# Fitting an antibody Fv to a bacterial lumazine-binding protein

The site on this bacterial lumazine-binding protein posed a problem of mixed chemistry. Nonpolar side chains from a helix and the neighboring strands lay among arginines and aspartates, so a binder had to cover a greasy surface without leaving charged groups cut off from water and unpaired. All structures and binding outcomes described here were computed, not measured.

Target sequence: MTPQDTPSTGNIDGLVALAKIYFDAAYAMDADKFATIFDPAALVTRRGDGNSVVVTPVTAWLDVVRSLTSPQDAGGVRADQILSIAITRDMALLKLRLRIPPREVTDLLSCFYLNGRWQIVQKVFAAETLA

Starting Fv: VH: EVQLVQSGAEVKKPGASVKVSCKASGYTFVGGVIYWVRQAPGQGLEWIGEIIPVMDLINFNEKFKSRATLTVDTSTSTAYLELSSLRSEDTAVYYCARRVFNDYWGQGTLVTVSS VL: DIQMTQSPSSLSASVGDRVTITCKASQNIKDKLAWFQQKPGKAPKGLIRSASILESGVPSRFSGSGSGTDFTLTISSLQPEDFATYYCQQRHDFPETFGQGTKVEIK

Predicted complex (target, then binder):
């Protein structure tokens, strides 16, 4: 393994690599793969009923991921998209879209460059039923 | 410890609705698959459906889809099953259950539908 | 719907006996099978998930095996507290159907 002097700020190639891991983990519902790119303190947030907000620790979210049938097992077709990447120093925002039948999910991922790698610290998402 | 405590027994007339509550404790409420199963007297187990709060996802047995509603109230850590247009064949014990690694079950709620 | 057929419907056994219960799915469910124990007047209790994985706190005398369509629950040495009705459940497709149950009675 080649030692690397990681920069104090990450680069776009690292975020593209993170997105690829995210898409692969979602396709397989691979909680261990997700865990490699989420900070343990991360939160998963969605809109609840009315004007409420549902906030879940990533560890609890990963437990549910492990229990679900994956798009891969169901023979689903991938439609993974990186919609935008914005980097400011050691912070980044990723906007992703992917199919997890019967729904399409849009993710807003906030990332920090921590310990030489990009890590997701917040996931905000919405899902829509596919036509 | 994980606990699921259900509301008390109900007696209903045909055509009415019933709403069974399932209050959870001992785990992160939104972090689980909450499912509902019923058992008619002397009979086996019948899966009604599930709700997955963290995913905002509900899946139904098509048999019940037109009459059943599954909801959660995250502020009180409570799941609900509402079943409308009750018939005598809906007489059963209704269970809520939660799974992630282990399955944990509520104590059951007897719903009796009689004229 | 995937039908789950258990055999036998009932059996009588003595403490210490090895008990085998089978469950057959009407189509391939991979390893997406769970086993439950239910005593009269009580809620079911989870025993096995993913065909062969013991749930926490379940005694090691319980084991599960199989994949695809044919599955087995084994109790290696029956104990007095094991007299109950046992159900399999598939978790592959909705609705997540149960078998009809196997009643294990004391001889």
């Amino acid at each position: 393994m080649t030692p690397q002097d990681t920069p104090s700020t990450g680069n776009i190639d690292g975020l593209v690599a993170l997105a690829k891991i995210y898409f692969d983990a979602a396709y397989a519902m691979d909680a261990d793969k997700f865990a490699t790119i989420f900070d343990p303190a991360a939160l998963v947030t969605r809109r609840g009923d009315g004007n409420s907000v549902v906030v879940t620790p990533v560890t609890a979210w990963l437990d549910v991921v492990r229990s679900l049938t994956s798009p891969q097992d169901a023979g689903g077709v991938r439609a993974d998209q990186i919609l935008s990447i914005a980097i400011t120093r050691d912070m980044a925002l990723l906007k992703l879209r992917l199919r997890i039948p019967p729904r399409e999910v849009t993710d807003l991922l906030s990332c920090f460059y921590l310990n030489g790698r990009w890590q997701i610290v917040q996931k905000v998402f919405a899902a829509e039923t596919l036509a | 410890e994980v606990q699921l405590v259900q509301s008390g027994a109900e007696v209903k007339k045909p055509g009415a609705s019933v709403k069974v509550s399932c209050k959870a404790s001992g785990y992160t409420f939104v972090g689980g698959v909450i499912y509902w199963v019923r058992q008619a007297p002397g009979q086996g187990l019948e899966w009604i459906g599930e709700i997955i709060p963290v995913m905002d996802l509900i899946n139904f047995n098509e048999k019940f889809k037109s009459r059943a509603t599954l909801t959660v109230d995250t502020s009180t850590s409570t799941a609900y099953l509402e079943l409308s247009s009750l018939r005598s064949e809906d007489t059963a014990v209704y269970y809520c259950a939660r799974r992630v690694f282990n399955d944990y079950w509520g104590q059951g709620t007897l719903v009796t539908v009689s004229s | 719907d995937i039908q789950m057929t258990q055999s036998p419907s009932s059996l009588s056994a003595s403490v210490g006996d090895r008990v085998t219960i089978t469950c057959k799915a009407s189509q391939n469910i991979k390893d997406k099978l769970a086993w439950f124990q239910q005593k009269p007047g009580k809620a079911p209790k989870g025993l096995i998930r993913s065909a062969s994985i013991l749930e926490s706190g379940v005694p090691s005398r319980f084991s599960g095996s199989g994949s695809g369509t044919d599955f087995t629950l084994t109790i290696s040495s029956l104990q007095p507290e094991d007299f109950a009705t046992y159900y399999c459940q598939q978790r592959h497709d909705f609705p997540e159907t149960f078998g009809q149950g196997t009643k294990v009675e004391i001889k």

Numbering runs sequentially along each chain. Antibody residues are always marked heavy or light, and unmarked residues belong to the target. Each variant was made from the baseline, the best design up to that point, and compared with it.

## CDR-H2 and the flanking heavy loops

In the starting model, heavy V54 and heavy M55 of CDR-H2 covered W61 and V64, while heavy D56 paired with R46. CDR-H1 lay against T56 and A60, CDR-H3 met the helix at D63 and S67, and light K30 formed a salt bridge with D73.

The variant with heavy V54→M and heavy R99→K was predicted to underperform the baseline. Methionine kept the valine's contacts with T56, W61 and V64, adding A60 and a backbone hydrogen bond to R46. In CDR-H3, lysine rested against S67 without the arginine's hydrogen bond to its backbone. The salt bridge from heavy D56 to R46 also disappeared. Lost polar bonds may have outweighed the added packing, though neither substitution was isolated.

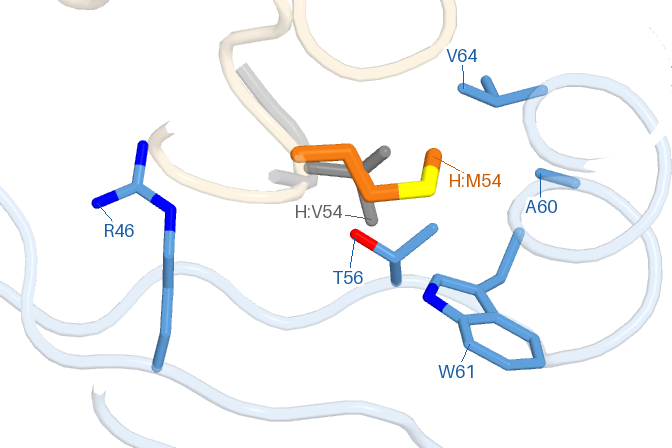
Heavy V54→M is shown with the old side chain in gray, the new one in orange, and target R46, T56, A60, W61 and V64 in blue. Dashes in these pictures mark polar contacts in a single prediction; some don't hold up in repeat predictions, and the text doesn't count them.

Scoring heavy V54→W suggested poorer predicted binding. The Fv adopted a different pose, in which tryptophan touched T56 and A60 but not W61 or V64. The indole was probably too large for the space that valine had occupied.

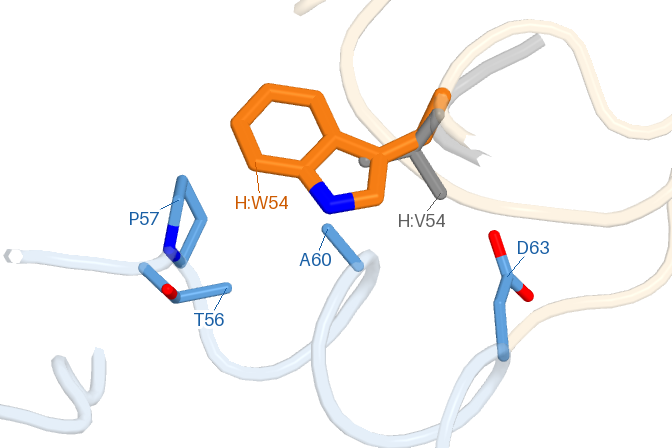
Heavy V54→W is shown near T56, P57, A60 and D63, with the old binder laid onto the new pose.

The modelled effect of heavy D56→M with heavy V100→D was strongly detrimental. No reliable placement of the Fv emerged, so the new contacts could not be read. Methionine removed the charge that had paired with R46, and aspartate put an acid where the CDR-H3 valine had lain against D63. Either could have been costly.

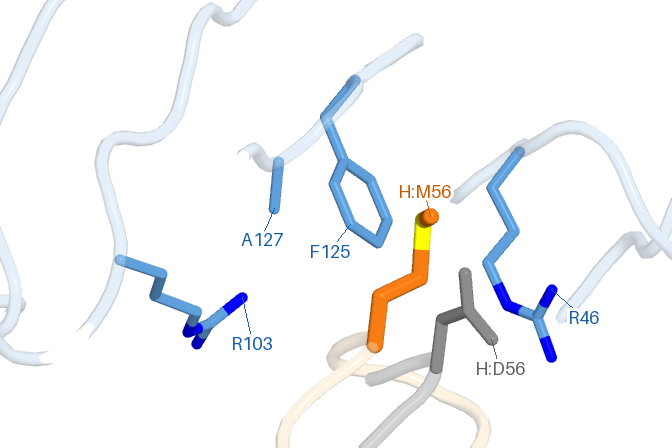
Heavy D56→M is shown with R46, R103, F125 and A127.

For heavy D56→F with heavy V100→N, predicted binding was sharply down. Phenylalanine still leaned on R46 and kept the backbone hydrogen bond to R103, but could not form the salt bridge. Asparagine only grazed D63, where valine had made firmer contact. The loss could not be divided between the two.

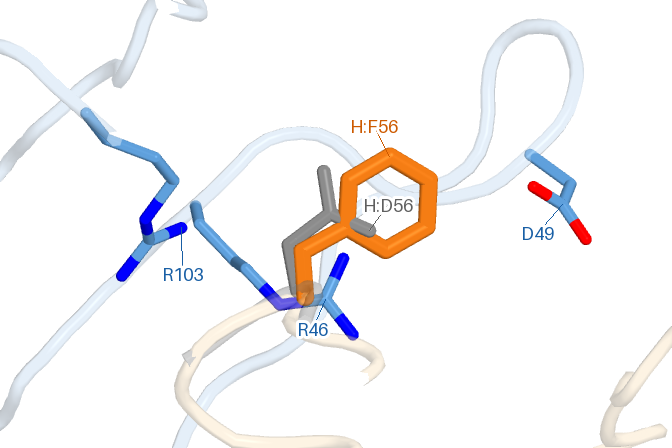
Heavy D56→F is shown beside R46, D49 and R103.

In terms of computed binding, heavy V30→L was a large step backward. This CDR-H1 valine had sat against target V54 and T56, whereas leucine found no lasting contact. Heavy R99 also lost its bond to S67, and heavy V100 left D63. The longer side chain seemed to fit the strand poorly and disturb the seating of CDR-H3.

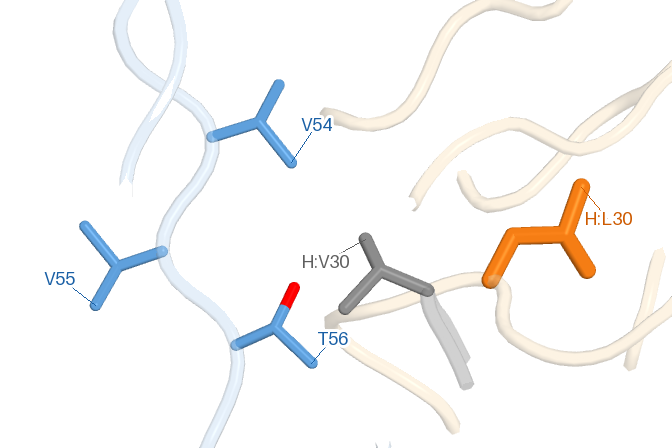
Heavy V30→L is shown beside target V54, V55 and T56.

The variant with heavy D56→E fell far below the baseline in predicted binding. Glutamate retained the packing and salt bridge with R46 and the backbone bond to R103, so the local contacts did not explain the result. The extra methylene may have shifted the Fv, since heavy R99 lost its hydrogen bond to S67.

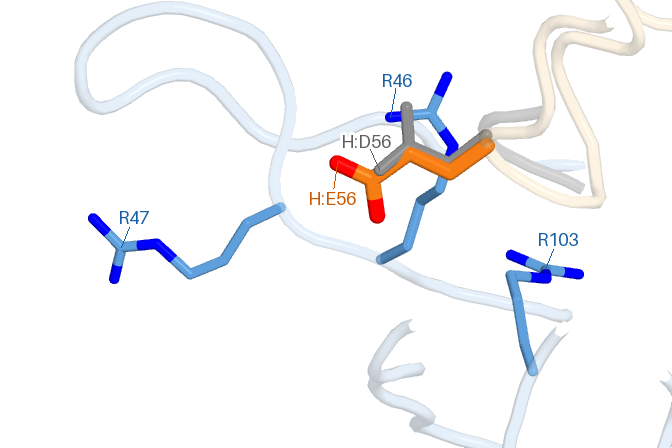
Heavy D56→E is shown with R46, R47 and R103.

Scoring heavy D56→H with heavy L57→Q pointed to weaker modelled binding. Histidine lay against R46 and F125 but made neither the salt bridge nor the backbone bond to R103. Glutamine kept the leucine's contact with R103 and added a hydrogen bond to it, which apparently did not compensate.

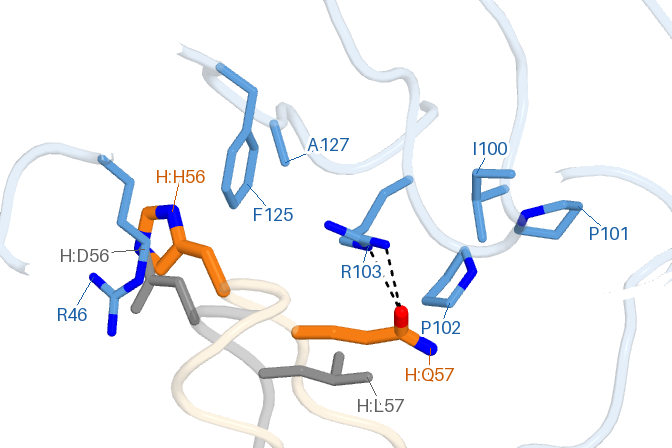
Heavy D56→H and heavy L57→Q are shown among R46, P102, R103 and F125.

The predicted effect of heavy T28→N was detrimental. Threonine had rested on A60 from CDR-H1, while asparagine merely brushed P57 and A60. The hydrogen bonds from heavy D56 to R103 and from heavy R99 to S67 were also lost, suggesting that this small contact helped position the other loops. The starting design remained the baseline.

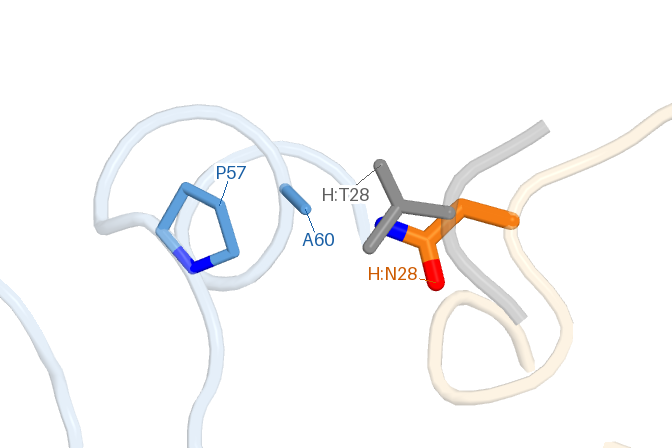
Heavy T28→N is shown near P57 and A60.

## CDR-H2 and CDR-L3

For heavy P53→I, predicted binding was up. Both residues bonded to R46 through the backbone, and the differences appeared in their neighbors. Heavy V54 gained its own backbone hydrogen bond to R46 and heavy I52 reached L68, although heavy M55 left V64. Removing the proline ring may have let CDR-H2 settle more favorably against the arginine. This variant became the baseline.

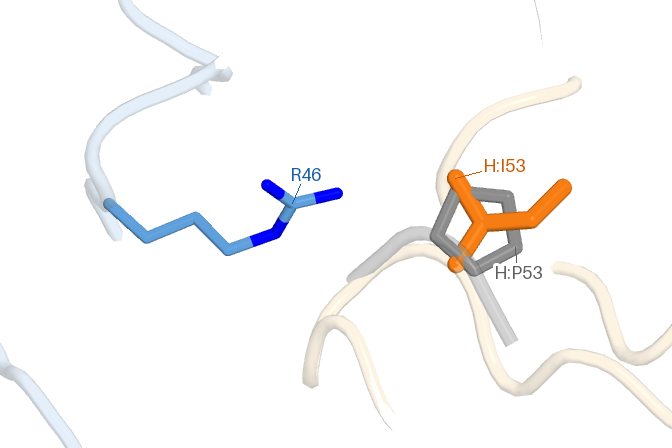
Heavy P53→I is shown beside R46.

In terms of expected binding, light E96→N was neither a gain nor a loss. Neither residue at this CDR-L3 position held a consistent contact with the target, and a new contact between heavy V33 and V64 brought no evident benefit. The baseline was unchanged.

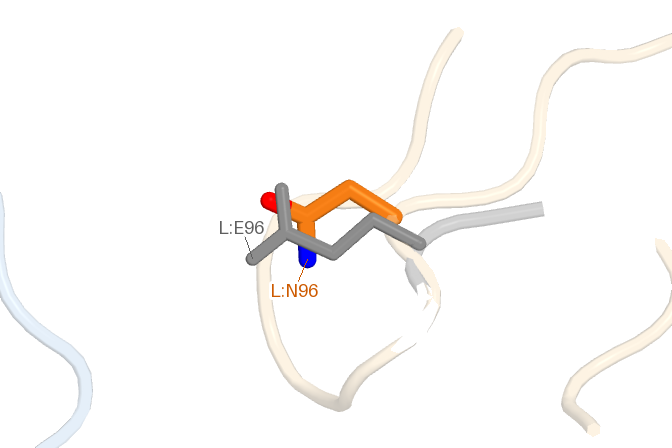
Light E96→N is shown with no target residue close enough to be drawn.

The variant with heavy D56→S was computed to underperform the baseline. Serine preserved the contact with R46 and the backbone bond to R103, and only the salt bridge was lost. This was the cleanest evidence that the charge mattered, although the glutamate result indicated that charge alone was insufficient.

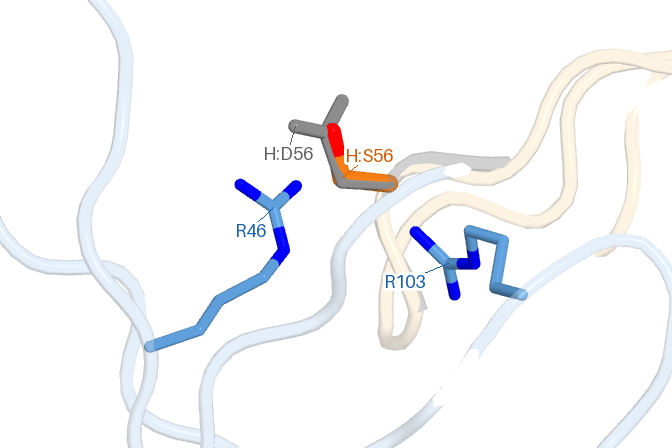
Heavy D56→S is shown with R46 and R103.

Scoring heavy V54→I with light R91→Y suggested much poorer predicted binding. Isoleucine reproduced the valine's contacts with R46, T56, W61 and V64, but heavy V30 came away from T56. In CDR-L3, tyrosine only skimmed T69, to which the arginine had made a backbone hydrogen bond. Crowding near T56 and a looser hold on T69 were both plausible causes, and neither substitution was kept.

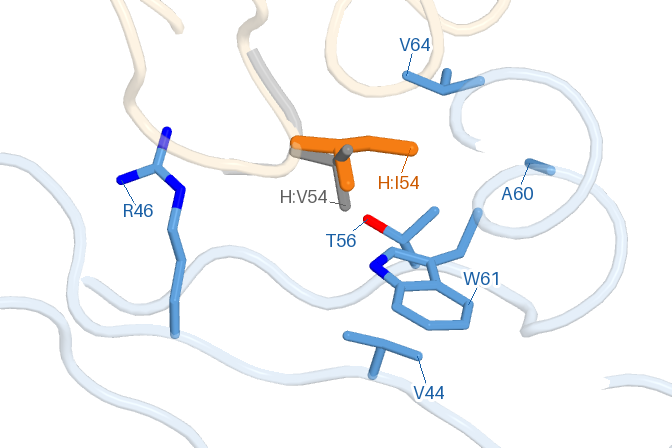
Heavy V54→I is shown among V44, R46, T56, A60, W61 and V64.

## The target helix, CDR-H3 and CDR-H1

The modelled effect of heavy F101→N was favorable. This CDR-H3 phenylalanine had lain against D63 and R66, both charged. Asparagine instead made a hydrogen bond to D63, and heavy V100 gained contact with V64. An amide able to donate to the carboxylate probably suited this polar stretch of helix better than an aromatic ring. The substitution joined heavy I53 in the baseline.

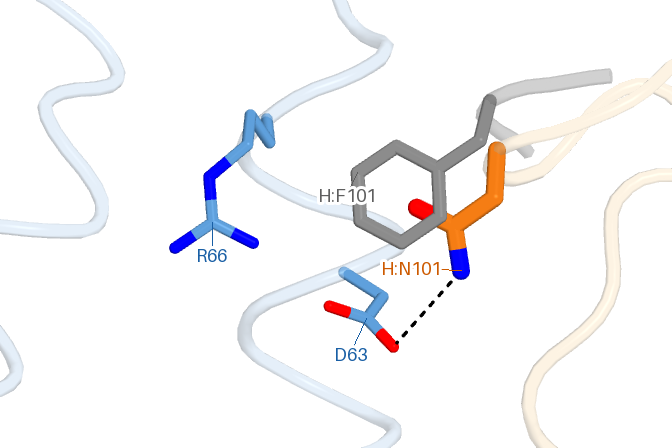
Heavy F101→N is shown beside D63 and R66.

For heavy G31→D, predicted binding was steeply down. The CDR-H1 glycine had been in faint contact with T56, A60 and V64, and aspartate pressed against A60. Meanwhile heavy V30 left T56, heavy V54 lost its backbone bond to R46, and heavy L57 left P102. The added side chain appeared to act as a wedge, displacing the surrounding loops.

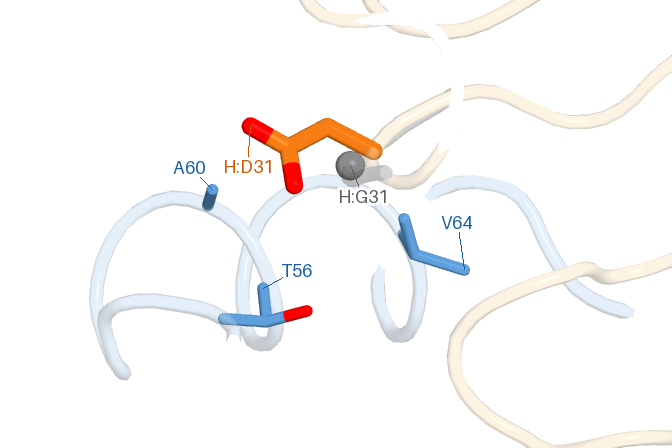
Heavy G31→D is shown near T56, A60 and V64.

In terms of computed binding, heavy I53→P with heavy N101→R was about level with the baseline. Arginine replaced the hydrogen bond to D63 with a salt bridge. Proline kept its own backbone bond to R46, but heavy I52 left L68 and heavy V54 lost its bond to R46, undoing the earlier gains. A benefit from arginine may have offset a cost from proline, but arginine was never tested alone. The baseline kept heavy I53 and heavy N101.

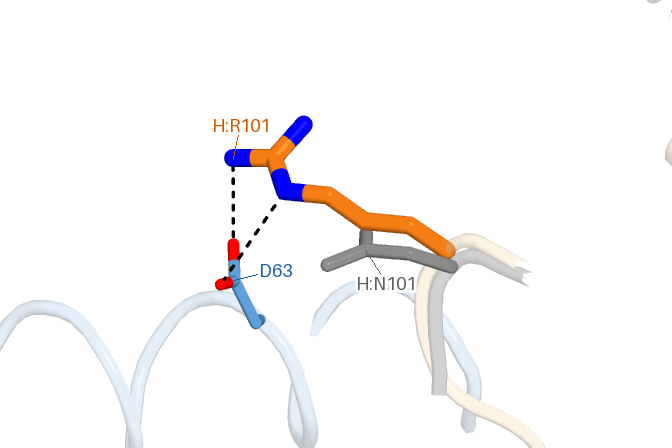
Heavy N101→R is shown beside D63.

The variant with heavy G31→L was predicted to trail the baseline by a wide margin. Like aspartate, leucine met A60, and the same neighboring contacts with T56, R46 and P102 disappeared. New contacts elsewhere with V65, T69 and D73 did not rescue it. Since an acid and a hydrocarbon behaved alike, lack of room was the likely cause.

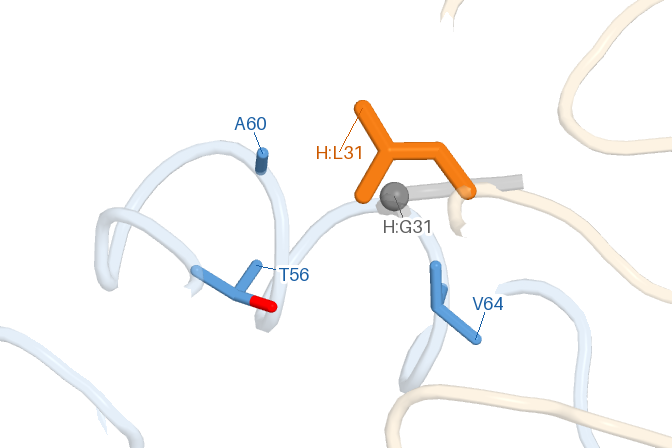
Heavy G31→L is shown near T56, A60 and V64.

## The light chain at T69 and D73

Scoring light H92→F with light E96→N suggested better predicted binding. Histidine had only brushed T69, whereas phenylalanine lay against T69 and D73 and made a backbone hydrogen bond to T69. Light N96 still had no stable target contact. Elsewhere, light K32 bonded to the backbone of L68 and heavy V33 met V64, while heavy I52 left L68 and light R91 lost its bond to T69. Light E96→N had been neutral alone on an earlier baseline, making phenylalanine the likelier source of the gain, though a joint effect remained possible. Both were carried forward.

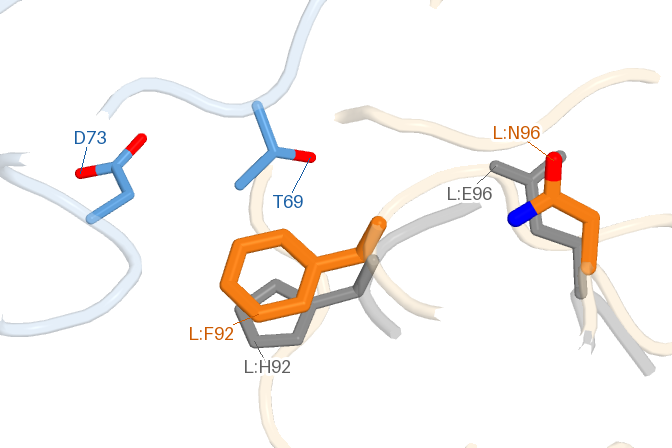
Light H92→F and light E96→N are shown with T69 and D73.

## The whole interface

The best design carried heavy P53→I, heavy F101→N, light H92→F and light E96→N, and was predicted to bind far better than the starting Fv.

Final Fv: VH: EVQLVQSGAEVKKPGASVKVSCKASGYTFVGGVIYWVRQAPGQGLEWIGEIIIVMDLINFNEKFKSRATLTVDTSTSTAYLELSSLRSEDTAVYYCARRVNNDYWGQGTLVTVSS VL: DIQMTQSPSSLSASVGDRVTITCKASQNIKDKLAWFQQKPGKAPKGLIRSASILESGVPSRFSGSGSGTDFTLTISSLQPEDFATYYCQQRFDFPNTFGQGTKVEIK

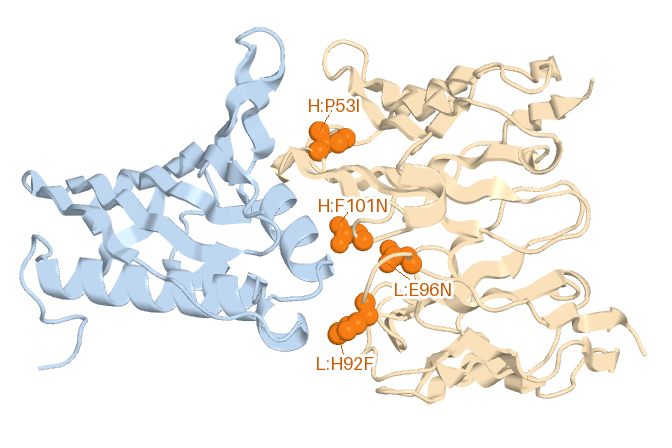
The final complex is shown with the target in pale blue, the binder in pale orange, and side chains that differ from the start as orange spheres.

The predictions favored an interface centered on CDR-H2. Heavy V54 and heavy M55 supplied nonpolar cover for W61, V64 and L68, while the loop's backbone bonded to R46 and R103, with isoleucine preferred to proline at heavy 53. Heavy 56 called for a short acid facing R46, and every variant that replaced its aspartate fared worse, even with glutamate.

Around that center, the models favored a compact CDR-H1, with threonine at heavy 28, valine at heavy 30 and glycine at heavy 31. Along the helix they favored a hydrogen-bond donor for D63 at heavy 101. Heavy R99 and heavy V100 were retained, though they were only ever changed alongside other residues. Phenylalanine at light 92, accompanied by asparagine at light 96, suited the surface at T69 and D73.

The predictions argued against adding bulk at heavy 30, heavy 31 and probably heavy 54, and against removing the acidic partner of R46. A new local contact tended not to pay when it came at the expense of the hold on T56, R46 or R103.